# Minibinder design against an SDR family oxidoreductase

The target is an SDR family NAD(P)-dependent oxidoreductase.

Target sequence: MSTSPPASRPTRWLTPWPPAGRDRCPGHNAGVNLPGLPHEVPDDIVDMTLDGNVKGELYGCRAVVPHMLATGGGSIVNISSVNGLVSEPFLTVYSASKGASVMLTKGVALEYVKQGIRCNVIRPGWVDTPVNHAHAELLGGLDHVYDTIDSFQPIRRPGQPRESANVALFLASDEASFMTGSVVAVDGGMTSQ

Starting binder sequence: PRRRYVYVPDPDAVFPVVADRDGTVTVLDDDGNVVGTLVWPDDEPDEVNRTVTLDDGEEVVVRMLRRDDVRLAWAYADPALLA

Modelled complex:
């Protein structure tokens, strides 16, 4: 029943399509973000984005839910993006995938609320991660992104990974016991403007 | 005491991981089978990376983050993802 991880693992993209020098697709430390115009994005990039960001979250929920049901409940915290609410140039497929994360969260929340499983999603903004450092090279370099950050992120700085993790910790805790199906922006005000 | 599993997916993580408030961290495959178990002692730091050998001999790096009785964990095949 169990599969051998190295030889038989279903395809998940751990590295972005863009050339050497970048570890991940743009975005925070989760997901595949390979930019392109909608009519020019190759089919394999579309498949990688949807397989990684949508199917990956769905299959993860599928794997953990039986264990939560057997033990009387749990908490799932999915990771979307500001691009799950608003899109950006060249991010059509990525934004679609992050929008799907929101609806997947609401679906899982509704299906399992009576069994004590809560499922919520955070939408991070621009976060200071190695993945976003690599993406910044496409935008004129990290210094350029940070020089212009107040034009797109009102708090006027990148978020830190721990700031998103702190919200995940809260949503996982009993302090969030009345929250399920919730969509929580953690974006320095980016989507409030 | 009743288990309260927590799951936070990360597409870059190769295994789903659930963490219980008693410090048990369970690594699953995509079909939901247990492929590894780790106990996170209370005297460990609140944020730590640890290499763990799974049941089939594969090594993964587990990133762990804790606050109070809440634990988050992720399992990655490539330690460079955490650098």
């Amino acid at each position: 029943m169990s599969t051998s991880p190295p030889a038989s693992r279903p395809t998940r993209w751990l590295t972005p399509w863009p050339p050497a020098g970048r570890d991940r697709c743009p975005g925070h430390n989760a997901g595949v973000n390979l930019p392109g115009l909608p009519h020019e994005v190759p089919d394999d990039i579309v498949d990688m984005t949807l397989d990684g960001n949508v199917k990956g979250e769905l299959y993860g929920c599928r794997a953990v839910v039986p264990h939560m049901l057997a033990t009387g409940g749990g908490s799932i915290v999915n990771i979307s993006s500001v691009n799950g609410l608003v899109s950006e140039p060249f991010l059509t497929v990525y934004s679609a995938s992050k929008g799907a994360s929101v609806m997947l969260t609401k679906g899982v929340a509704l299906e399992y609320v009576k069994q004590g499983i809560r499922c919520n999603v955070i939408r991070p903004g621009w976060v200071d991660t190695p993945v976003n450092h690599a993406h910044a090279e496409l935008l004129g370099g990290l210094d350029h992104v940070y020089d212009t950050i107040d034009s797109f992120q009102p708090i006027r700085r990148p978020g830190q990974p721990r700031e998103s993790a702190n919200v995940a910790l809260f949503l996982a805790s009993d302090e969030a016991s009345f929250m399920t199906g919730s969509v929580v922006a953690v974006d320095g005000g980016m989507t409030s403007q | 005491p009743r288990r309260r599993y927590v799951y936070v997916p990360d597409p870059d993580a190769v295994f789903p991981v659930v963490a219980d408030r008693d410090g048990t961290v369970t690594v699953l495959d995509d079909d939901g089978n247990v492929v590894g178990t780790l106990v996170w002692p209370d005297d460990e730091p609140d944020e730590v990376n640890r290499t763990v050998t799974l049941d089939d001999g594969e090594e993964v790096v587990v990133r762990m983050l804790r606050r109070d009785d809440v634990r988050l964990a992720w399992a990655y095949a490539d330690p460079a993802l955490l650098a």

All structures and binding effects described here are computed predictions, not measurements.

## Trial 1: Tyr5→His/Val6→Thr/Pro9→Asn

Should Tyr5→His/Val6→Thr/Pro9→Asn be made, recognition of the target is predicted to improve. The binder's first strand pairs with target Ser75 and Val77, and Pro9 lies just beyond it, against target Glu57 and Asn78. Asn9 hydrogen-bonds to Asn78 and the Glu57 backbone, and adds a backbone bond with Val77, plausibly through the amide hydrogen that proline lacks.

Within the strand, His5 loses tyrosine's contact with target His67 but gains a hydrogen bond to target Thr71, while Thr6 still touches target Ala172. The pose shifts, separating binder Val8 from target Val77 and breaking the bond from binder Arg67 to target Asn166. The new hydrogen bonds may explain the gain, though no substitution is tested alone. All three enter the baseline, the best design so far.

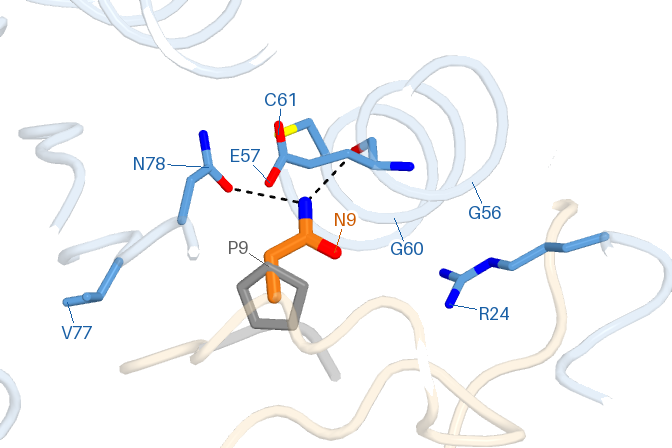
Pro9→Asn beside target Glu57, Val77 and Asn78, with the old side chain gray, the new one orange and target residues blue. Dashes in these pictures mark polar contacts in a single prediction; the text follows the consensus of the predictions, so the two can differ.

## Trial 2: Phe15→Glu

With Phe15→Glu assessed, the binder is predicted to underperform the baseline. Neither side chain at this loop position touches the target consistently, so the contacts do not explain the loss. Phe15 stays.

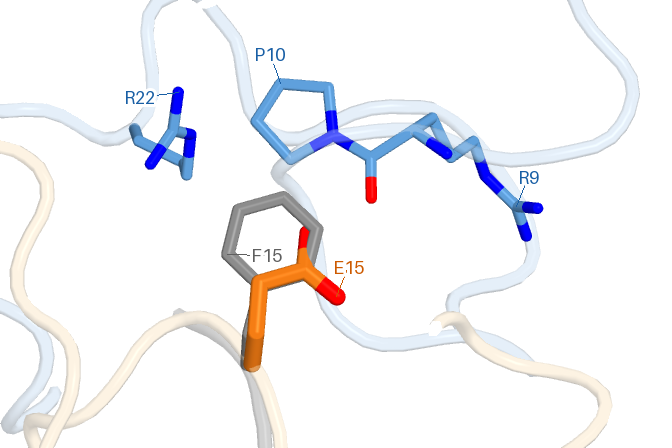
Phe15→Glu with target Arg9, Pro10 and Arg22.

## Trial 3: Ala13→Tyr

With Ala13→Tyr on the binder, computed affinity decreases relative to the baseline. Neither residue in this loop holds a target contact, but the pose moves: binder Asn9 and Asp10 now reach target Ile79, and binder Pro11 meets target Asn53. These added contacts leave the decline unexplained, and Ala13 is kept.

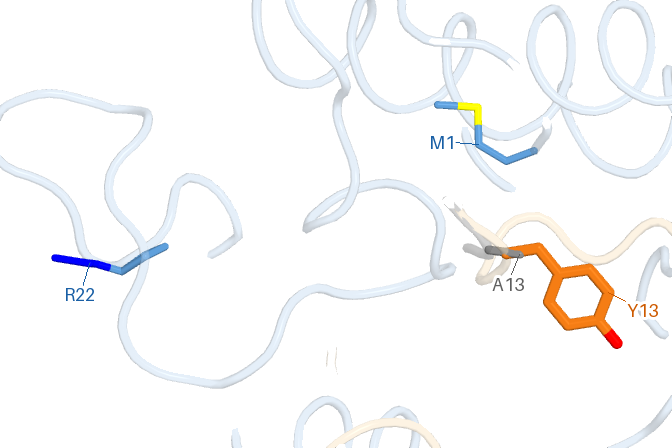
Ala13→Tyr with target Met1 and Arg22.

## Trial 4: Asp12→Glu/Arg63→Lys/Leu72→Phe

Asp12→Glu/Arg63→Lys/Leu72→Phe registers as a large predicted regression from the baseline. Binder strand residue Leu72 rests on target helix residues Ala168 and Leu169, and Phe72 also reaches Ala172 on that helix. Binder Glu12 gains target Val131, while position 63 stays out of contact. The binder shifts, and its Leu65 leaves target Arg162. The aromatic ring may be too bulky against the helix, though its effect is not isolated. None is retained.

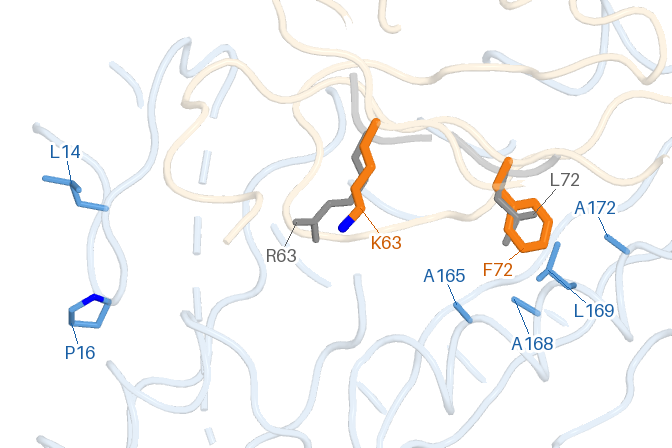
Leu72→Phe and Arg63→Lys with target Leu14, Ala168, Leu169 and Ala172.

## Trial 5: Leu28→Tyr/Asp78→Met/Leu82→Val

What Leu28→Tyr/Asp78→Met/Leu82→Val does to predicted binding is weaken it greatly. Binder Leu28, on the third strand, lies against target Val64 and His67, whereas binder loop residues 78 and 82 have no stable partners. The variant cannot be placed reliably on the target, so its contacts are unknown. Tyrosine may overfill the space that leucine occupies. The baseline stands.

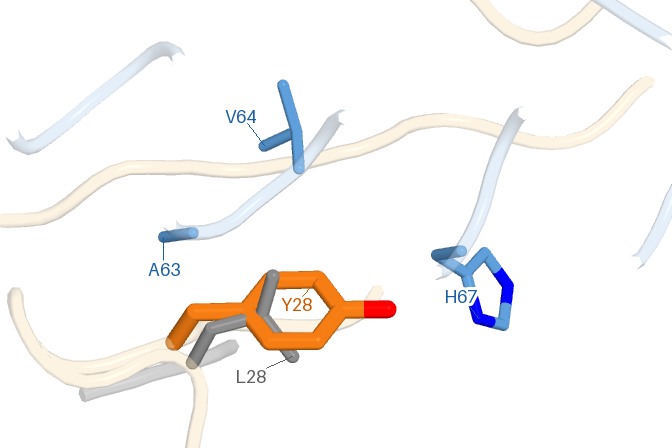
Leu28→Tyr with target Ala63, Val64 and His67.

## Trial 6: Trp74→Phe

It seems from the prediction that the Trp74→Phe variant binds more strongly than the baseline. Neither ring, on the binder's seventh strand, makes lasting contact with the target, so direct contacts do not explain the gain. The pose changes, and perhaps the smaller side chain lets the binder's sheet settle differently. Phe74 joins the baseline.

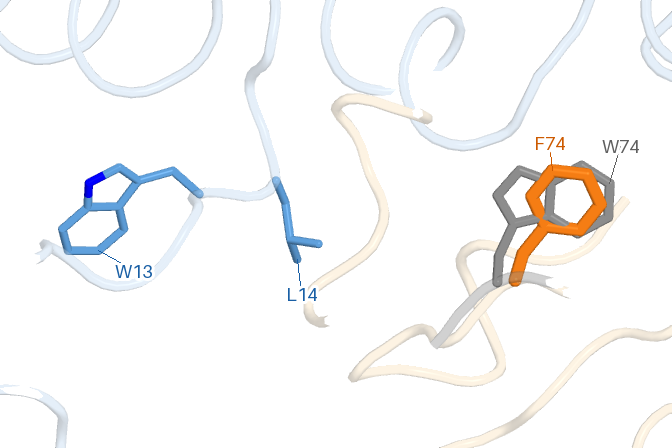
Trp74→Phe with target Trp13 and Leu14.

## Trial 7: Tyr7→His/Asp30→Phe/Asp55→Phe

Should Tyr7→His/Asp30→Phe/Asp55→Phe be made, recognition is expected to deteriorate. Binder Tyr7 spans target Gly60, Val64 and Ile76. In a shifted pose, the smaller His7 preserves the strand pairing but touches only Val64 of these. In a binder loop, Phe30 trades aspartate's salt bridge with target Arg9 for contacts with target Trp13 and Gly60 and a backbone bond to target Arg62. Position 55 remains unengaged. Reduced hydrophobic coverage or the lost charge pair could be responsible, and the set is dropped.

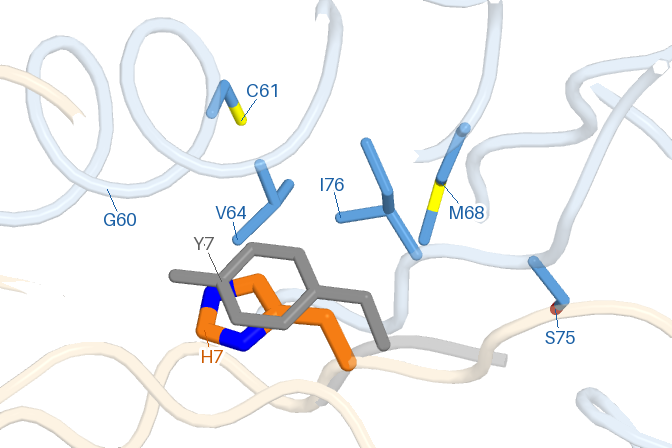
Tyr7→His with target Gly60, Val64, Ser75 and Ile76.

## Trial 8: His5→Val/Val34→Glu/Leu72→Val

Assessed with His5→Val/Val34→Glu/Leu72→Val, the modelled binder underperforms the baseline. Binder Val5 keeps its backbone bond to target Ser75 and its contact with target Met68, but loses target Thr71, having no polar group to bond with it. Binder Val72 no longer reaches target Ala168. The pose shifts, and binder Glu34 meets target His67 more fully than valine does. The losses at 5 and 72 plausibly outweigh this, and nothing carries forward.

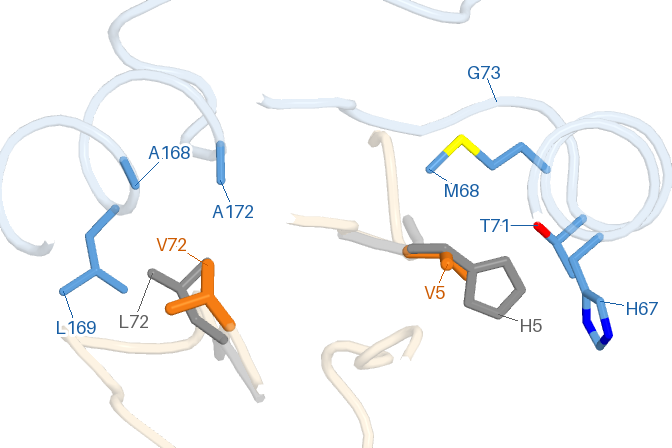
His5→Val and Leu72→Val with target Met68, Thr71, Ala168 and Leu169.

## Trial 9: Leu72→Ile

With Leu72→Ile on the binder, predicted affinity roughly matches the baseline. Isoleucine keeps target Leu169 and gives up target Ala168. This suggests that the Ala168 contact is dispensable when an aliphatic side chain of the same size still covers Leu169. Leu72 remains.

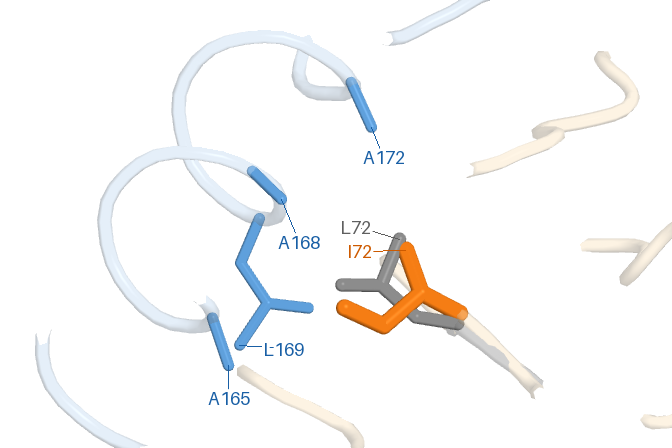
Leu72→Ile with target Ala165, Ala168, Leu169 and Ala172.

## Trial 10: Leu65→Phe

Leu65→Phe comes out as a computed regression from the baseline. Leu65, on the binder's sixth strand, only grazes target Arg162, Ala165 and Leu169. Phenylalanine presses more fully on the first two but leaves Leu169. A rigid ring may suit this helix face less well than leucine despite the closer contact, and Leu65 is kept.

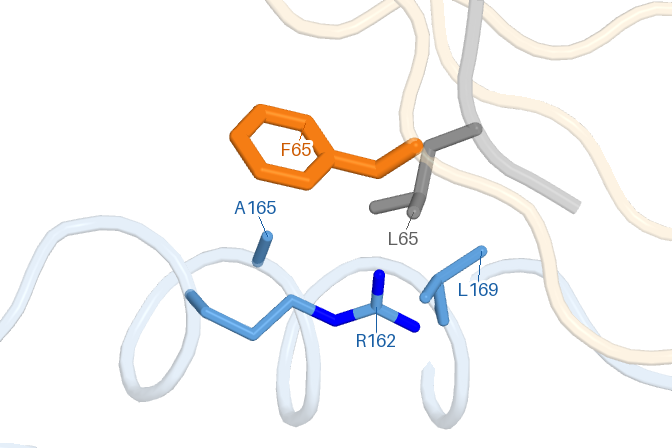
Leu65→Phe with target Arg162, Ala165 and Leu169.

## Trial 11: Tyr7→Asn/Asp10→Phe/Glu47→Trp

What Tyr7→Asn/Asp10→Phe/Glu47→Trp does to modelled binding is weaken it sharply. Binder Asn7, like histidine, keeps the strand pairing but loses target Gly60 and Ile76. Binder Phe10 touches target Ile79 in place of a backbone bond to target Arg12. Binder Trp47 lies along target Pro161, Arg162 and Ala165 but cannot replace glutamate's salt bridge with Arg162. The added nonpolar contact and new backbone bonds from binder Asn9 and Asp30 apparently fail to offset these losses. All three are discarded.

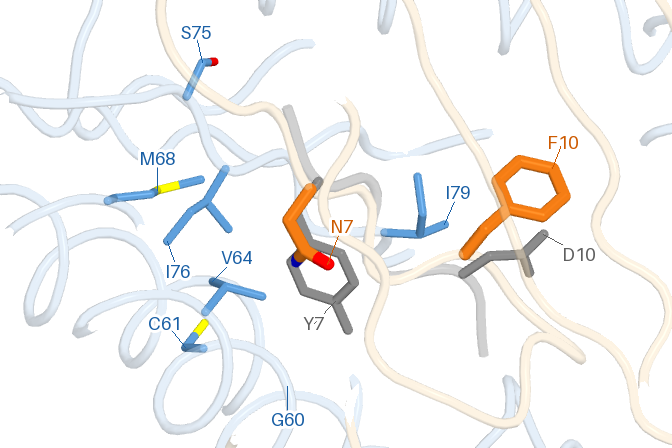
Tyr7→Asn and Asp10→Phe with target Gly60, Val64, Ile76 and Ile79.

## Trial 12: Arg4→Glu/Val35→Arg/Leu82→Val

The Arg4→Glu/Val35→Arg/Leu82→Val variant seems, as modelled, to bind less strongly than the baseline. Binder Arg4 brushes target Gly73, Gly74 and Asp174, and binder Leu82 brushes target Pro130. Their replacements lose these contacts, and position 35 has none either way. Glu4 may be repelled by Asp174, but such faint contacts are thin evidence. The baseline is unchanged.

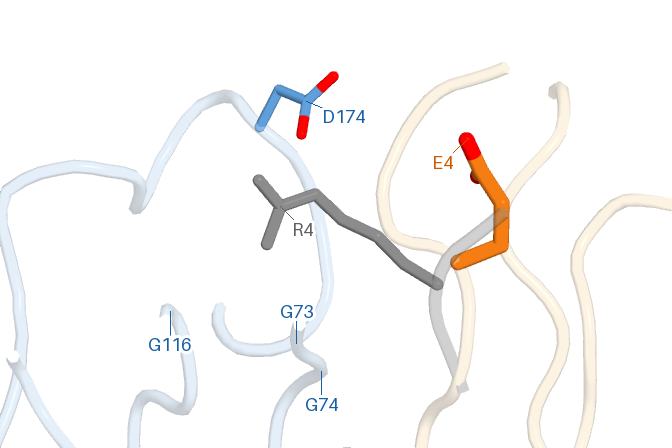
Arg4→Glu with target Gly73, Gly74 and Asp174.

## Trial 13: Arg4→His/Val8→Phe/Pro16→Trp

Should Arg4→His/Val8→Phe/Pro16→Trp be made, recognition is predicted to deteriorate severely. Binder Val8 touches target Ile79, and Phe8 adds target Val77 and Ala168. Binder loop residue Pro16 sits on target Ala63, and Trp16 spreads onto target Arg9, Tyr59 and Gly60 as well. His4 loses arginine's light contacts. The pose moves, suggesting that the large rings displace a close fit, though their effects cannot be separated. None is adopted.

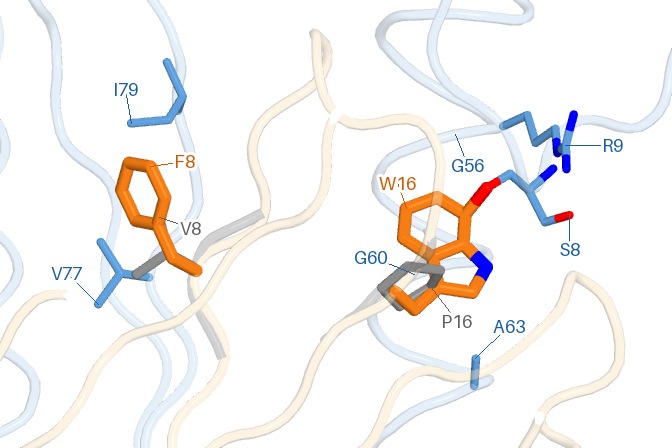
Pro16→Trp and Val8→Phe with target Arg9, Gly60, Ala63, Val77 and Ile79.

## Trial 14: Pro1→Arg/Phe74→Leu/Leu81→Ala

With Pro1→Arg/Phe74→Leu/Leu81→Ala assessed, the binder is expected to perform like the baseline. Binder positions 1 and 74 have no persistent target contact before or after. Shortening binder Leu81 removes its contact with target Val131, and binder Val8 leaves target Ile79 as the pose shifts. These contacts may matter little, or the substitutions may offset one another. The baseline is retained.

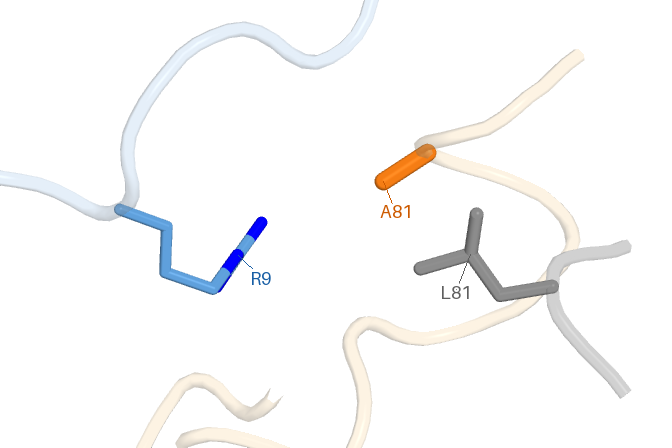
Leu81→Ala with target Arg9, the old binder overlaid on the new pose.

## Trial 15: His5→Gln/Phe15→His/Tyr76→Phe

With His5→Gln/Phe15→His/Tyr76→Phe on the binder, predicted affinity increases relative to the baseline. Binder Gln5 keeps histidine's interactions with target Met68, Thr71 and Ser75 and adds a hydrogen bond to the Met68 backbone. Binder Arg67 also gains a bond to target Asn166, while binder positions 15 and 76 remain without stable contacts. Glutamine's flexible amide plausibly suits the end of this target helix, but cannot take sole credit. All three join the baseline.

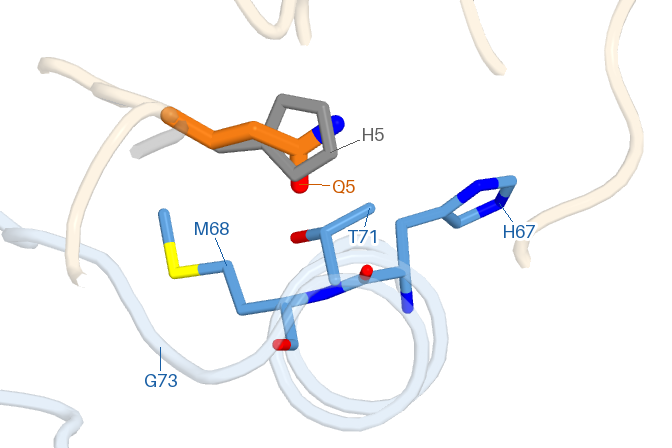
His5→Gln with target His67, Met68, Thr71 and Gly73.

## Trial 16: Asn9→Leu/Ala13→Glu/Leu82→Tyr

Asn9→Leu/Ala13→Glu/Leu82→Tyr registers as a steep predicted regression from the baseline. Binder Leu9 keeps the backbone bond with target Val77 and gains target Gly60, but cannot make asparagine's hydrogen bonds to target Glu57 and Asn78. Binder Glu13 loses a faint contact with target Arg12, and position 82 stays unengaged. In the shifted pose, binder Pro11 and Arg67 lose target Ile79 and Asn166, respectively. The missing amide at 9 is a likely contributor, and the set is rejected.

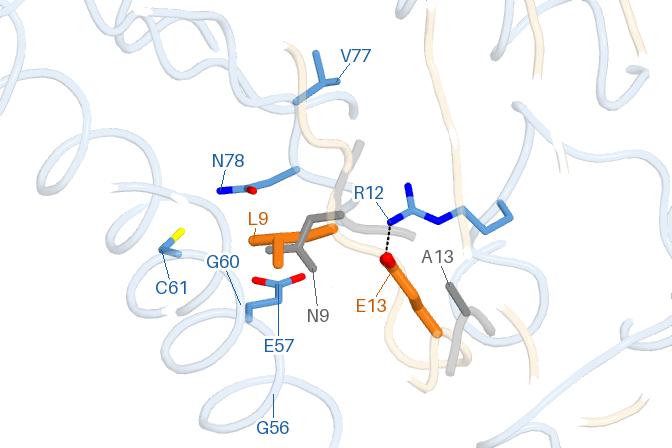
Asn9→Leu and Ala13→Glu with target Arg12, Glu57, Val77 and Asn78.

## Final design

The best design is that of trial 15, with this sequence: PRRRQTYVNDPDAVHPVVADRDGTVTVLDDDGNVVGTLVWPDDEPDEVNRTVTLDDGEEVVVRMLRRDDVRLAFAFADPALLA

Relative to the start it carries Tyr5→Gln/Val6→Thr/Pro9→Asn/Phe15→His/Trp74→Phe/Tyr76→Phe. It is predicted to bind far better, with a confidently modelled interface.

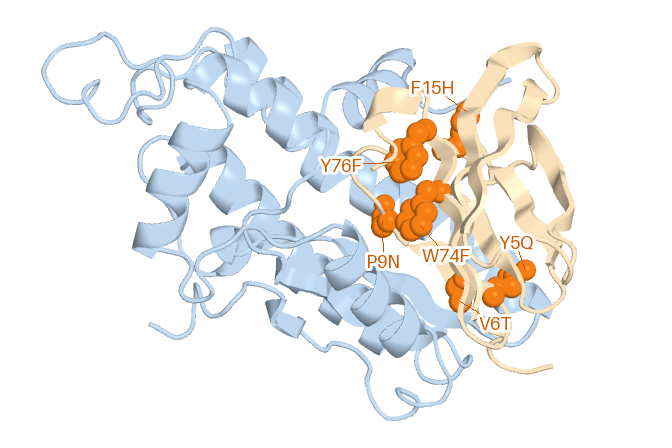
The final complex, with the target pale blue, the binder pale orange and side chains that differ from the start as orange spheres.

## What the target wants from a binder

The predictions favor a binder strand paired with target Ser75 and Val77, with a hydrogen-bonding side chain at each end: binder Gln5 for target Met68 and Thr71, and binder Asn9 for target Glu57 and Asn78. Between them, binder Tyr7 is large enough to cover target Gly60, Val64 and Ile76.

On either side they favor compact nonpolar residues. Binder Pro16, Val18 and Leu28 cover the target helix around Ala63 and Val64, while binder Leu65, Val70 and Leu72 (or isoleucine) surround target Leu169. Binder Glu47 and Arg21 form salt bridges with target Arg162 and Asp174, respectively. Outside the direct interface, phenylalanine is preferred to tryptophan at binder position 74.

On the binder, the predictions disfavor Phe65, Glu15 and Tyr13, each tested alone. Combined substitutions argue less firmly against aromatic rings at 8, 16, 28 and 72, smaller residues at 7, aliphatic residues at 5 and 9, and trading salt bridges for bulk.